Student: What surface of the target does this binder cover?

Tutor: The target is a MarR family transcriptional regulator from Actinomycetota. The binder covers a helix and the loop after it, plus a neighbouring helical stretch that mixes charged and nonpolar side chains.

Student: Here is the target sequence: MDAPRWLDEREERAWRGYRRMRRLLDLELARELAQDAGLSEPDYDVLSDLSETPDQRLRLSELADRMLWSRSRLSHHLTRMQQRGLVTREECASDGRGSVIALTPAGRRAIEAAAPGHVAAVRRHLIDLLTPDEIEALGALTHRVVDHLTAPARPGDDRPRRAAPTPAGPEL

And here is the starting minibinder, 68 residues long: SLSPREAYELAARQLYNSMEEEDRPKFAKWLKEAYEAIKAQGITDEDEIFSEMGRRVWLYAILYELRR

Backbone model:
């Protein structure tokens, strides 16, 4: 069995730094969102995506694609959000083609109340710590990796293809 | 001071001009469709409609900021 091409010392430090930063940042942003707005990050993402549409509605399948979640995981989460009055679920098609998820007035108020503080937290905990050159480098490196991860499948590969990410949605 | 319509139009124009050109047609379409959706909810008072439109543009701008 061949040995892997190991990371060198500089590469290993960068990788560990990225992993630790991502975990800590995710925890802190989620903590503040919960304390300040009573929302989880997935709650915020759902409400944000719905708010971006003109009629405040999305099909479950489209919302799952935006969140990079399975439909079953998202369906379970939406049931909890519906119980809290944040969204409604409509079983509209007579042929059972899936649910339409709609933003409620309470859900709309929740995202309006949460969004400014969430932007401020992203600035406080990441963006304002960076120089303009570092922001540019972060954008370039993340875009390059995202393009790699969403590239079309090779010929002969029978795995489902993923579409390129859209600029819409609350993905960080 | 500005009327609700004037405040909305100013905010929408400012966001439109600040966004990437490829995003502008989607935003313009969204403005038209959101206006029709608000009216379809039964809101008939013009100041109330444009106060709601102004709030939706504000939310769009804040959420657009994190997407860029």
């Amino acid at each position: 069995m061949d040995a892997p091409r190991w990371l060198d010392e500089r590469e290993e430090r960068a990788w560990r730094g990225y992993r630790r930063m991502r975990r800590l940042l995710d925890l802190e942003l989620a903590r503040e969102l919960a304390q300040d707005a009573g929302l989880s990050e997935p709650d915020y993402d759902v409400l944000s995506d719905l708010s971006e549409t003109p009629d405040q509605r999305l099909r479950l399948s489209e919302l799952a694609d935006r969140m990079l979640w399975s439909r079953s995981r998202l369906s379970h989460h939406l049931t909890r959000m519906q119980q809290r009055g944040l969204v409604t679920r409509e079983e509209c098609a007579s042929d059972g083609r899936g649910s339409v998820i709609a933003l409620t007035p309470a859900g709309r108020r929740a995202i309006e109340a949460a969004a400014p503080g969430h932007v401020a937290a992203v600035r406080r905990h990441l963006i304002d710590l960076l120089t303009p050159d570092e922001i540019e480098a972060l954008g370039a490196l993340t875009h390059r990796v995202v393009d790699h991860l969403t590239a079309p499948a090779r010929p002969g590969d029978d795995r489902p293809r993923r579409a390129a990410p859209t600029p819409a949605g609350p993905e960080l | 001071s500005l009327s609700p319509r004037e405040a909305y139009e100013l905010a929408a124009r400012q966001l439109y001009n600040s966004m990437e050109e490829e995003d502008r047609p989607k935003f313009a379409k969204w403005l038209k469709e959101a206006y029709e959706a608000i009216k379809a909810q039964g809101i008939t008072d013009e100041d109330e409609i444009f106060s709601e439109m102004g709030r939706r543009v504000w939310l769009y701008a804040i959420l657009y900021e994190l997407r860029r």

How do they meet?

Tutor: The binder's second helix rests against the target loop around P54, while its third runs from target R108 toward Y44 and V122. All structures and binding changes here are computed, with no laboratory measurement.

Student: Would the L63H variant bind more weakly than the starting design, or more strongly?

Tutor: Far more weakly, by prediction. Binder L63, in the third helix, sits against target Y44 and S48, and with histidine no reliable complex emerges. A polar ring may suit that spot poorly.

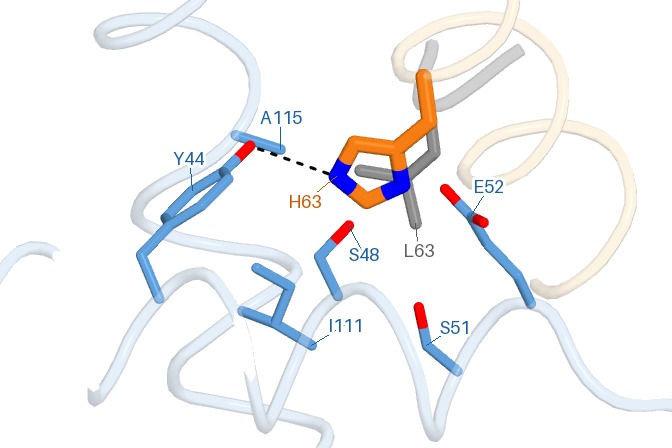
L63H near target Y44, S48 and I111, with the old side chain gray, the new one orange and target residues blue. Throughout, dashed lines are the polar contacts of just the one model drawn; only those that persist from model to model count as bonds in the text.

Student: Can the A34P variant out-bind the starting design?

Tutor: No, it is predicted to fall far short. Binder A34, in the second helix, touches target P54, and the variant has no dependable binding arrangement. Proline lacks the backbone hydrogen that helices use for bonding, so it may distort this segment.

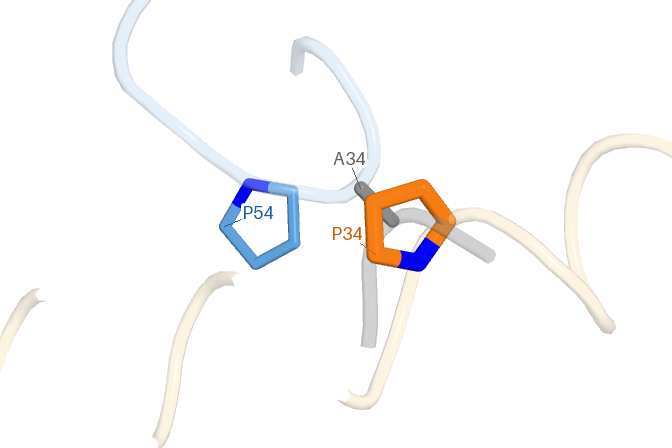
A34P laid onto the starting pose, beside target P54.

Student: What happens to affinity when A34R is introduced?

Tutor: Predicted affinity falls sharply. Where alanine gives a small contact with target P54, arginine leaves the binder's placement uncertain. A long, charged side chain may be hard to accommodate against that nonpolar ring.

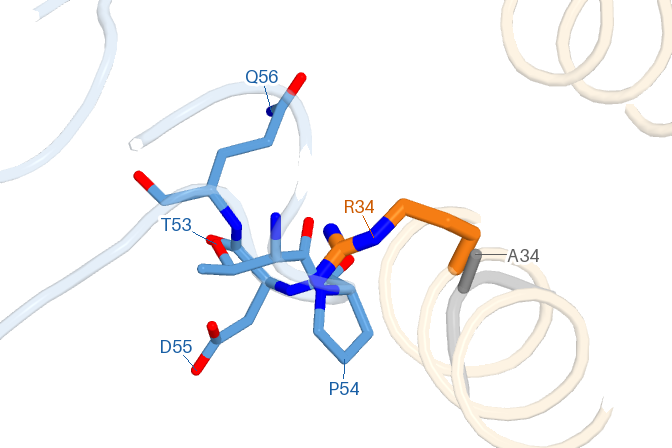
A34R laid onto the starting pose, near target T53, P54, D55 and Q56.

Student: Should L59I be considered a gain-of-binding variant?

Tutor: No, it loses a great deal of predicted binding. Binder L59, in the third helix, nestles among target S51, I111 and E112, and isoleucine yields no convincing complex. It branches closer to the backbone, which this particular design may tolerate poorly.

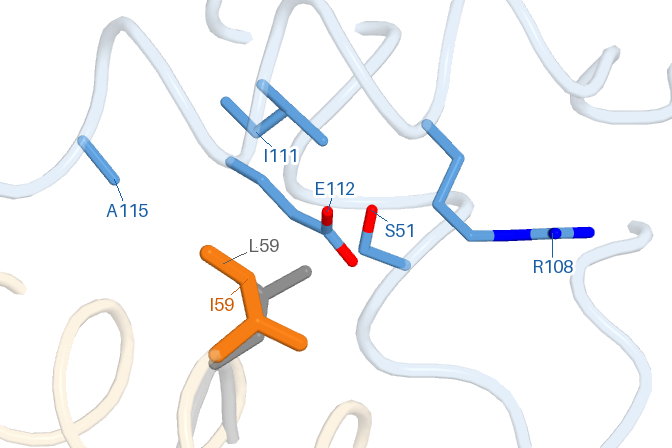
L59I among target S51, I111 and E112.

Student: Is Q41K a gain-of-affinity substitution?

Tutor: No, computed affinity is about unchanged. Binder Q41, in the second helix, has no lasting target contact, and lysine only grazes target Q56. The position seems too peripheral for this change to matter.

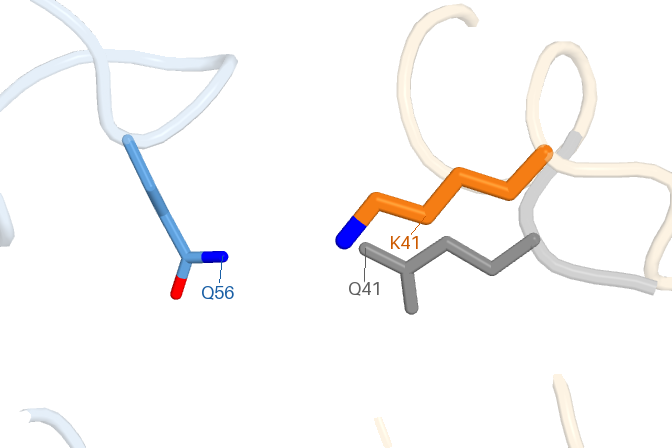
Q41K beside target Q56.

Student: Should I be hopeful or worried about R56E?

Tutor: Worried: binding is predicted to worsen greatly. Binder R56, in the third helix, hydrogen-bonds to the backbone of target P54, though it lies near the similarly positive target R108. With glutamate, no trustworthy placement is found. Its charge should suit R108, but it cannot donate that hydrogen bond, which may matter more.

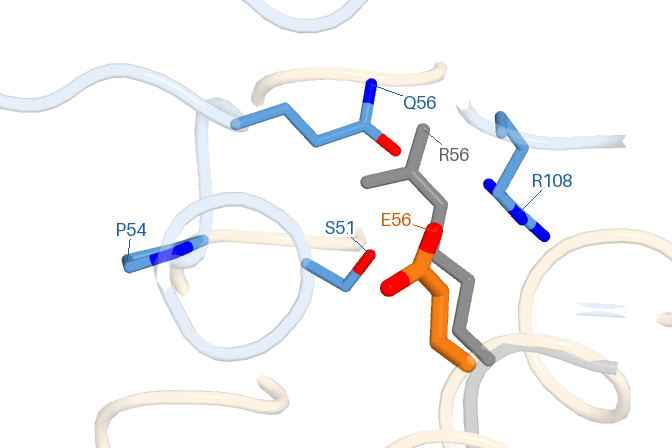
R56E laid onto the starting pose, near target S51, P54, Q56 and R108.

Student: Would W30F make binding weaker or stronger?

Tutor: Much stronger, by prediction, so this variant becomes the current lead. Binder W30, in the second helix, lies against target E52, T53 and P54 and hydrogen-bonds to the backbone of that E52. Phenylalanine keeps the packing without the bond, and the binder shifts.

Binder R56 gains a backbone hydrogen bond to target T53, and binder E65 meets target V119. Less favorably, binder R67 loses its packing and salt bridge with target E52, and binder K26 nears the positive target R66. The smaller ring may let the whole interface settle better.

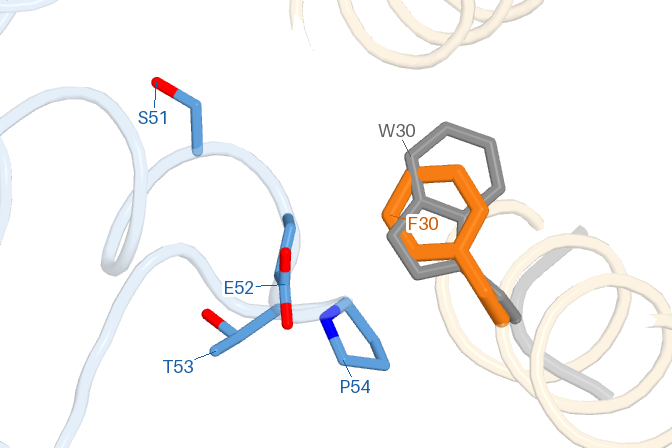
W30F against target E52, T53 and P54.

Student: With F30 carried forward, can L59M out-bind the current lead?

Tutor: No, its modelled binding falls far short. Methionine keeps leucine's contacts with target I111 and E112 but loses S51. As the binder moves, its L63 leaves target Y44 and I111 for target E52. A new salt bridge from binder E65 to target R123 apparently cannot offset the disturbed packing.

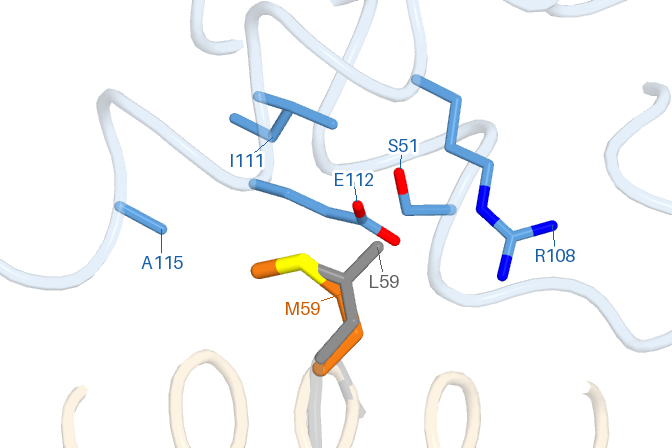
L59M near target S51, I111 and E112.

Student: What does A61R do to affinity?

Tutor: Predicted affinity holds roughly steady. Neither residue at this third-helix position keeps any hold on the target, which probably explains the tie, although the binder shifts and its K26 moves away from target R66. The current lead keeps alanine.

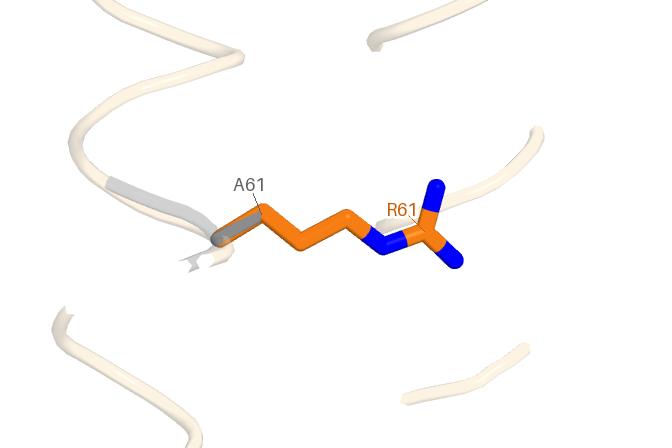
A61R, with no target residue close enough to be drawn.

Student: Does the binder's E52Y count as a gain-of-binding variant?

Tutor: No, the predicted loss is large. Binder E52, in the third helix, forms a salt bridge with target R108, whereas tyrosine hydrogen-bonds to target Q56. The binder repositions, and its L59 loses target S51. The negative charge may be valuable because binder R55 and R56 both sit near that target arginine.

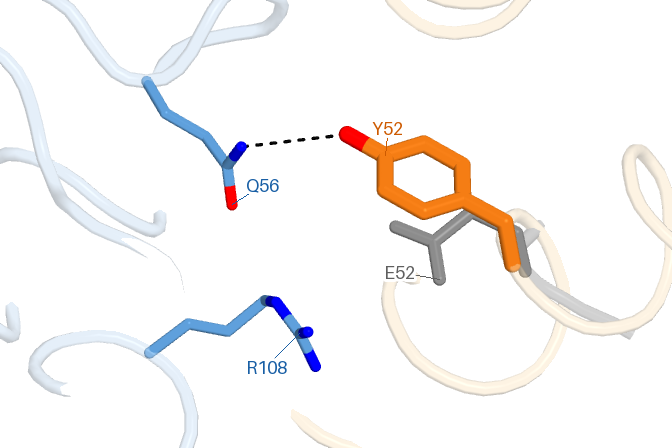
Binder E52Y near target Q56 and R108.

Student: Is A34L a gain-of-affinity substitution?

Tutor: Yes, predicted affinity improves, and L34 joins F30 in the current lead. Leucine only brushes target P54, where alanine packs against it, but binder A37 gains a contact with that proline. The benefit may be indirect, through how the second helix seats on the loop.

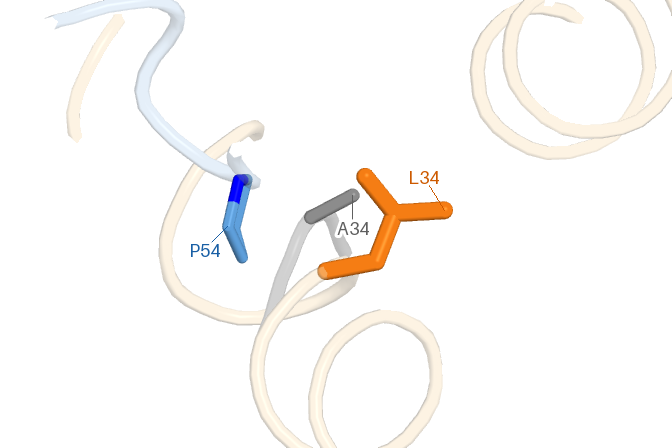
A34L beside target P54.

Student: Is R56Q cause for concern or for optimism?

Tutor: Concern, as binding is expected to be far weaker. In the current lead, binder R56 hydrogen-bonds to the backbone of target S51, T53 and P54 and leans on target Q56. Glutamine makes only glancing contacts, and binder A37 loses target D55. Glutamine can donate hydrogen bonds, but probably lacks the reach and geometry for this network.

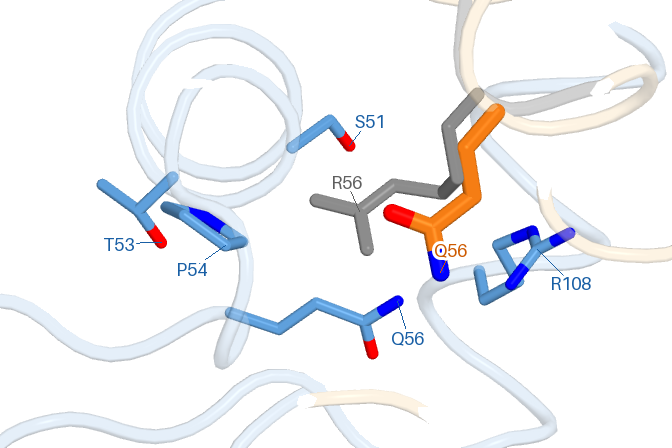
Binder R56Q near target S51, T53, P54, Q56 and R108.

Student: Would the L34M variant bind more weakly than the current lead, or more strongly?

Tutor: Far more weakly, the prediction suggests. Both side chains merely skim target P54, but with methionine, binder R56 loses its backbone bonds to target S51 and T53. Position 34 again seems to act through other residues.

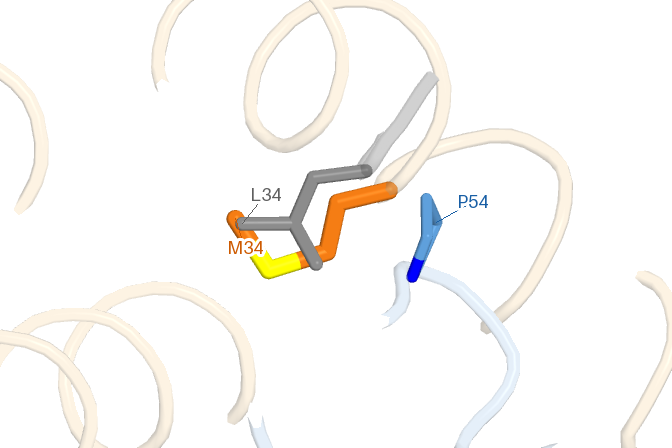
L34M beside target P54.

Student: Can R67P out-bind the current lead?

Tutor: No, it trails far behind in predicted binding. Neither residue at this position in the binder's terminal loop holds a steady target contact. However, target E52 loses both its salt bridge with binder K26 and its packing with binder Y60. Replacing the arginine may unsettle the surrounding interface.

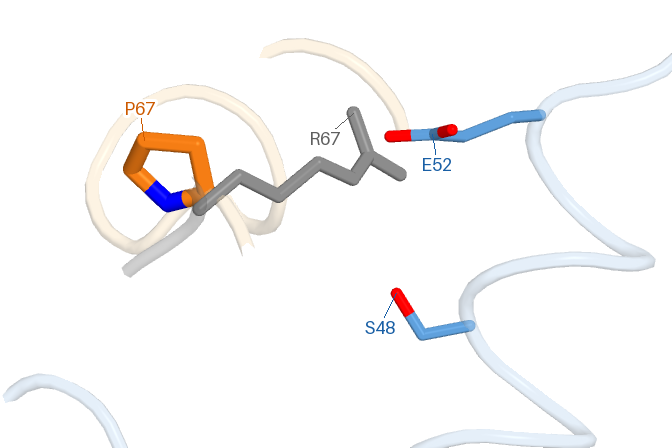
R67P near target S48 and E52.

Student: What happens to affinity when L59I is introduced with F30 and L34 present?

Tutor: Computed affinity stays about level, so leucine remains. Here leucine touches target S51 and E112, and isoleucine keeps only E112. The same substitution is very costly in the starting design, so the current lead's interface may be more forgiving. An outcome depends on the rest of the sequence.

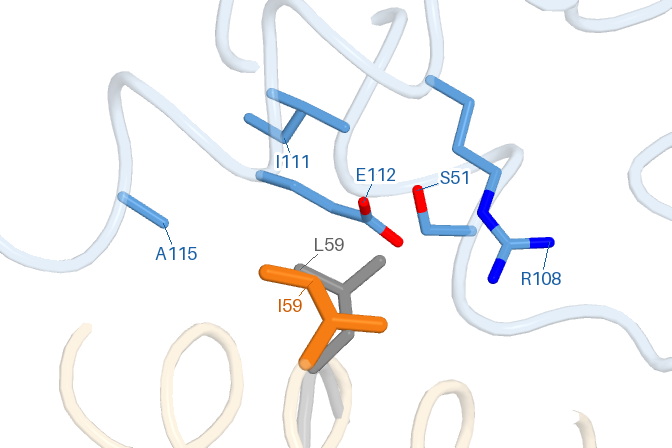
L59I near target S51, I111 and E112.

Student: Should R67Y be considered a gain-of-binding variant?

Tutor: No, it loses heavily in predicted binding. Unlike arginine, tyrosine settles against target Y44 and D45 and hydrogen-bonds to D45. Binder I62 also gains target V119, and binder L66 gains target Y44. These added contacts do not explain the loss.

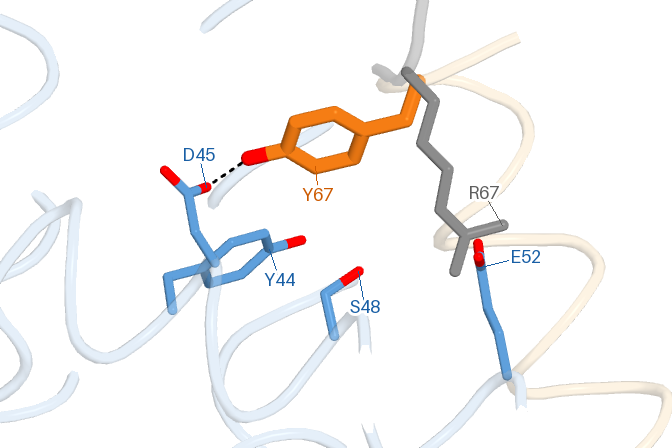
R67Y near target Y44, D45, S48 and E52.

Student: Does the L66A substitution raise affinity?

Tutor: No, it reduces predicted affinity. Binder L66, late in the third helix, covers target H118, V119 and V122, while alanine just grazes Y44, H118 and V119. A lone methyl group probably leaves this largely nonpolar patch underfilled.

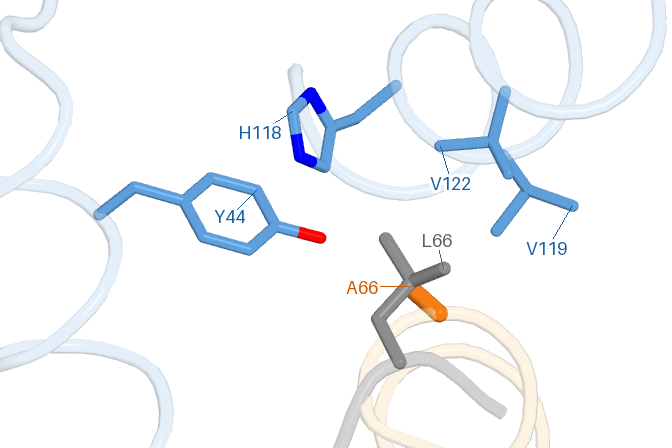
L66A near target Y44, H118, V119 and V122.

Student: Should I welcome R67D or be wary of it?

Tutor: Be wary, since modelled binding worsens greatly. Arginine has no stable target partner here, but aspartate puts a negative charge near target E52. Repulsion may contribute, though the losses with proline and tyrosine suggest arginine supplies something its contacts do not reveal.

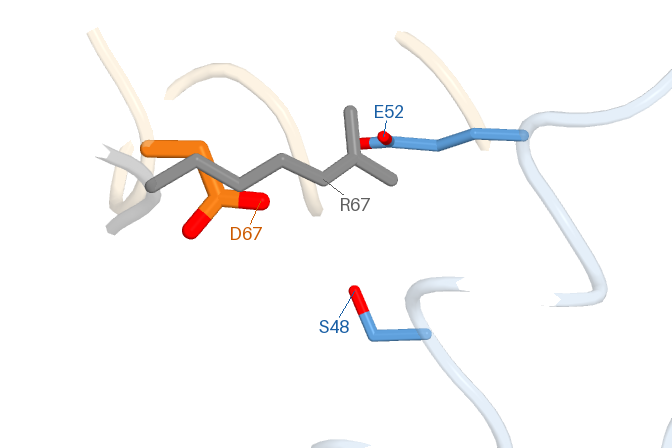
R67D near target S48 and E52.

Student: Would R56W bind more weakly or more strongly than the current lead?

Tutor: More weakly, by prediction. Tryptophan lies against target S51, Q56, L103 and R108 but makes none of arginine's backbone hydrogen bonds, and binder A37 loses target P54 and D55. The new packing seems to compensate only partly.

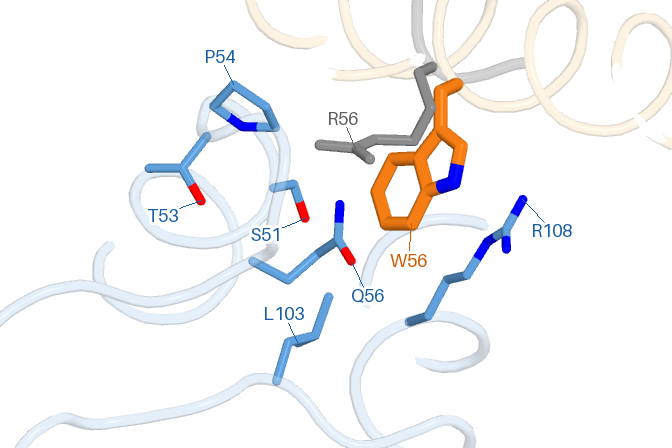
Binder R56W near target S51, Q56, L103 and R108.

Student: Which design comes out best overall?

Tutor: The one carrying W30F and A34L, with a confidently modelled interface and far better predicted binding than the start. Its sequence is: SLSPREAYELAARQLYNSMEEEDRPKFAKFLKELYEAIKAQGITDEDEIFSEMGRRVWLYAILYELRR

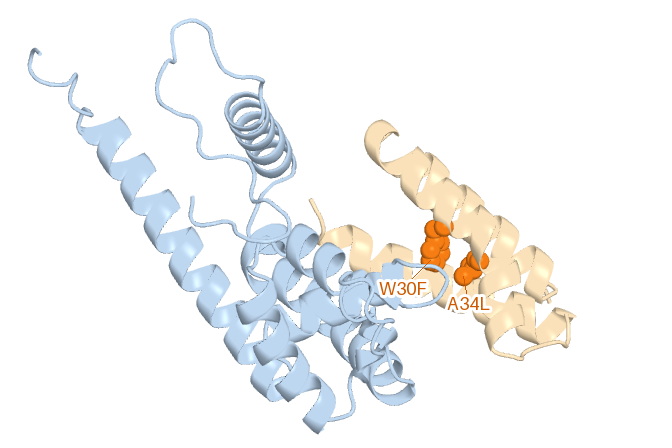
The final complex, with the target pale blue, the binder pale orange and the W30F and A34L side chains as orange spheres.

Student: So what does this target want from a binder?

Tutor: At the target's P54 loop, the predictions favor phenylalanine over tryptophan at binder position 30, leucine at 34, and arginine at 56 to bond with the target backbone. Along the third helix, they favor leucines at 59, 63 and 66, which reach from target S51 and E112 past Y44 to V119 and V122. Binder W58 and I62 add packing around target P116, though no variant probes them. The predictions also favor glutamate at binder 52, opposite target R108, and arginine at 67, for less clear reasons.

They argue against proline, arginine or methionine at binder 34, methionine at 59, histidine at 63 and alanine at 66, and isoleucine at 59 is at best neutral. The positive charges tried at 41 and 61 bring nothing. They also warn against trading the charged residues at 52, 56 or 67 for aromatic rings, even when the rings make new contacts.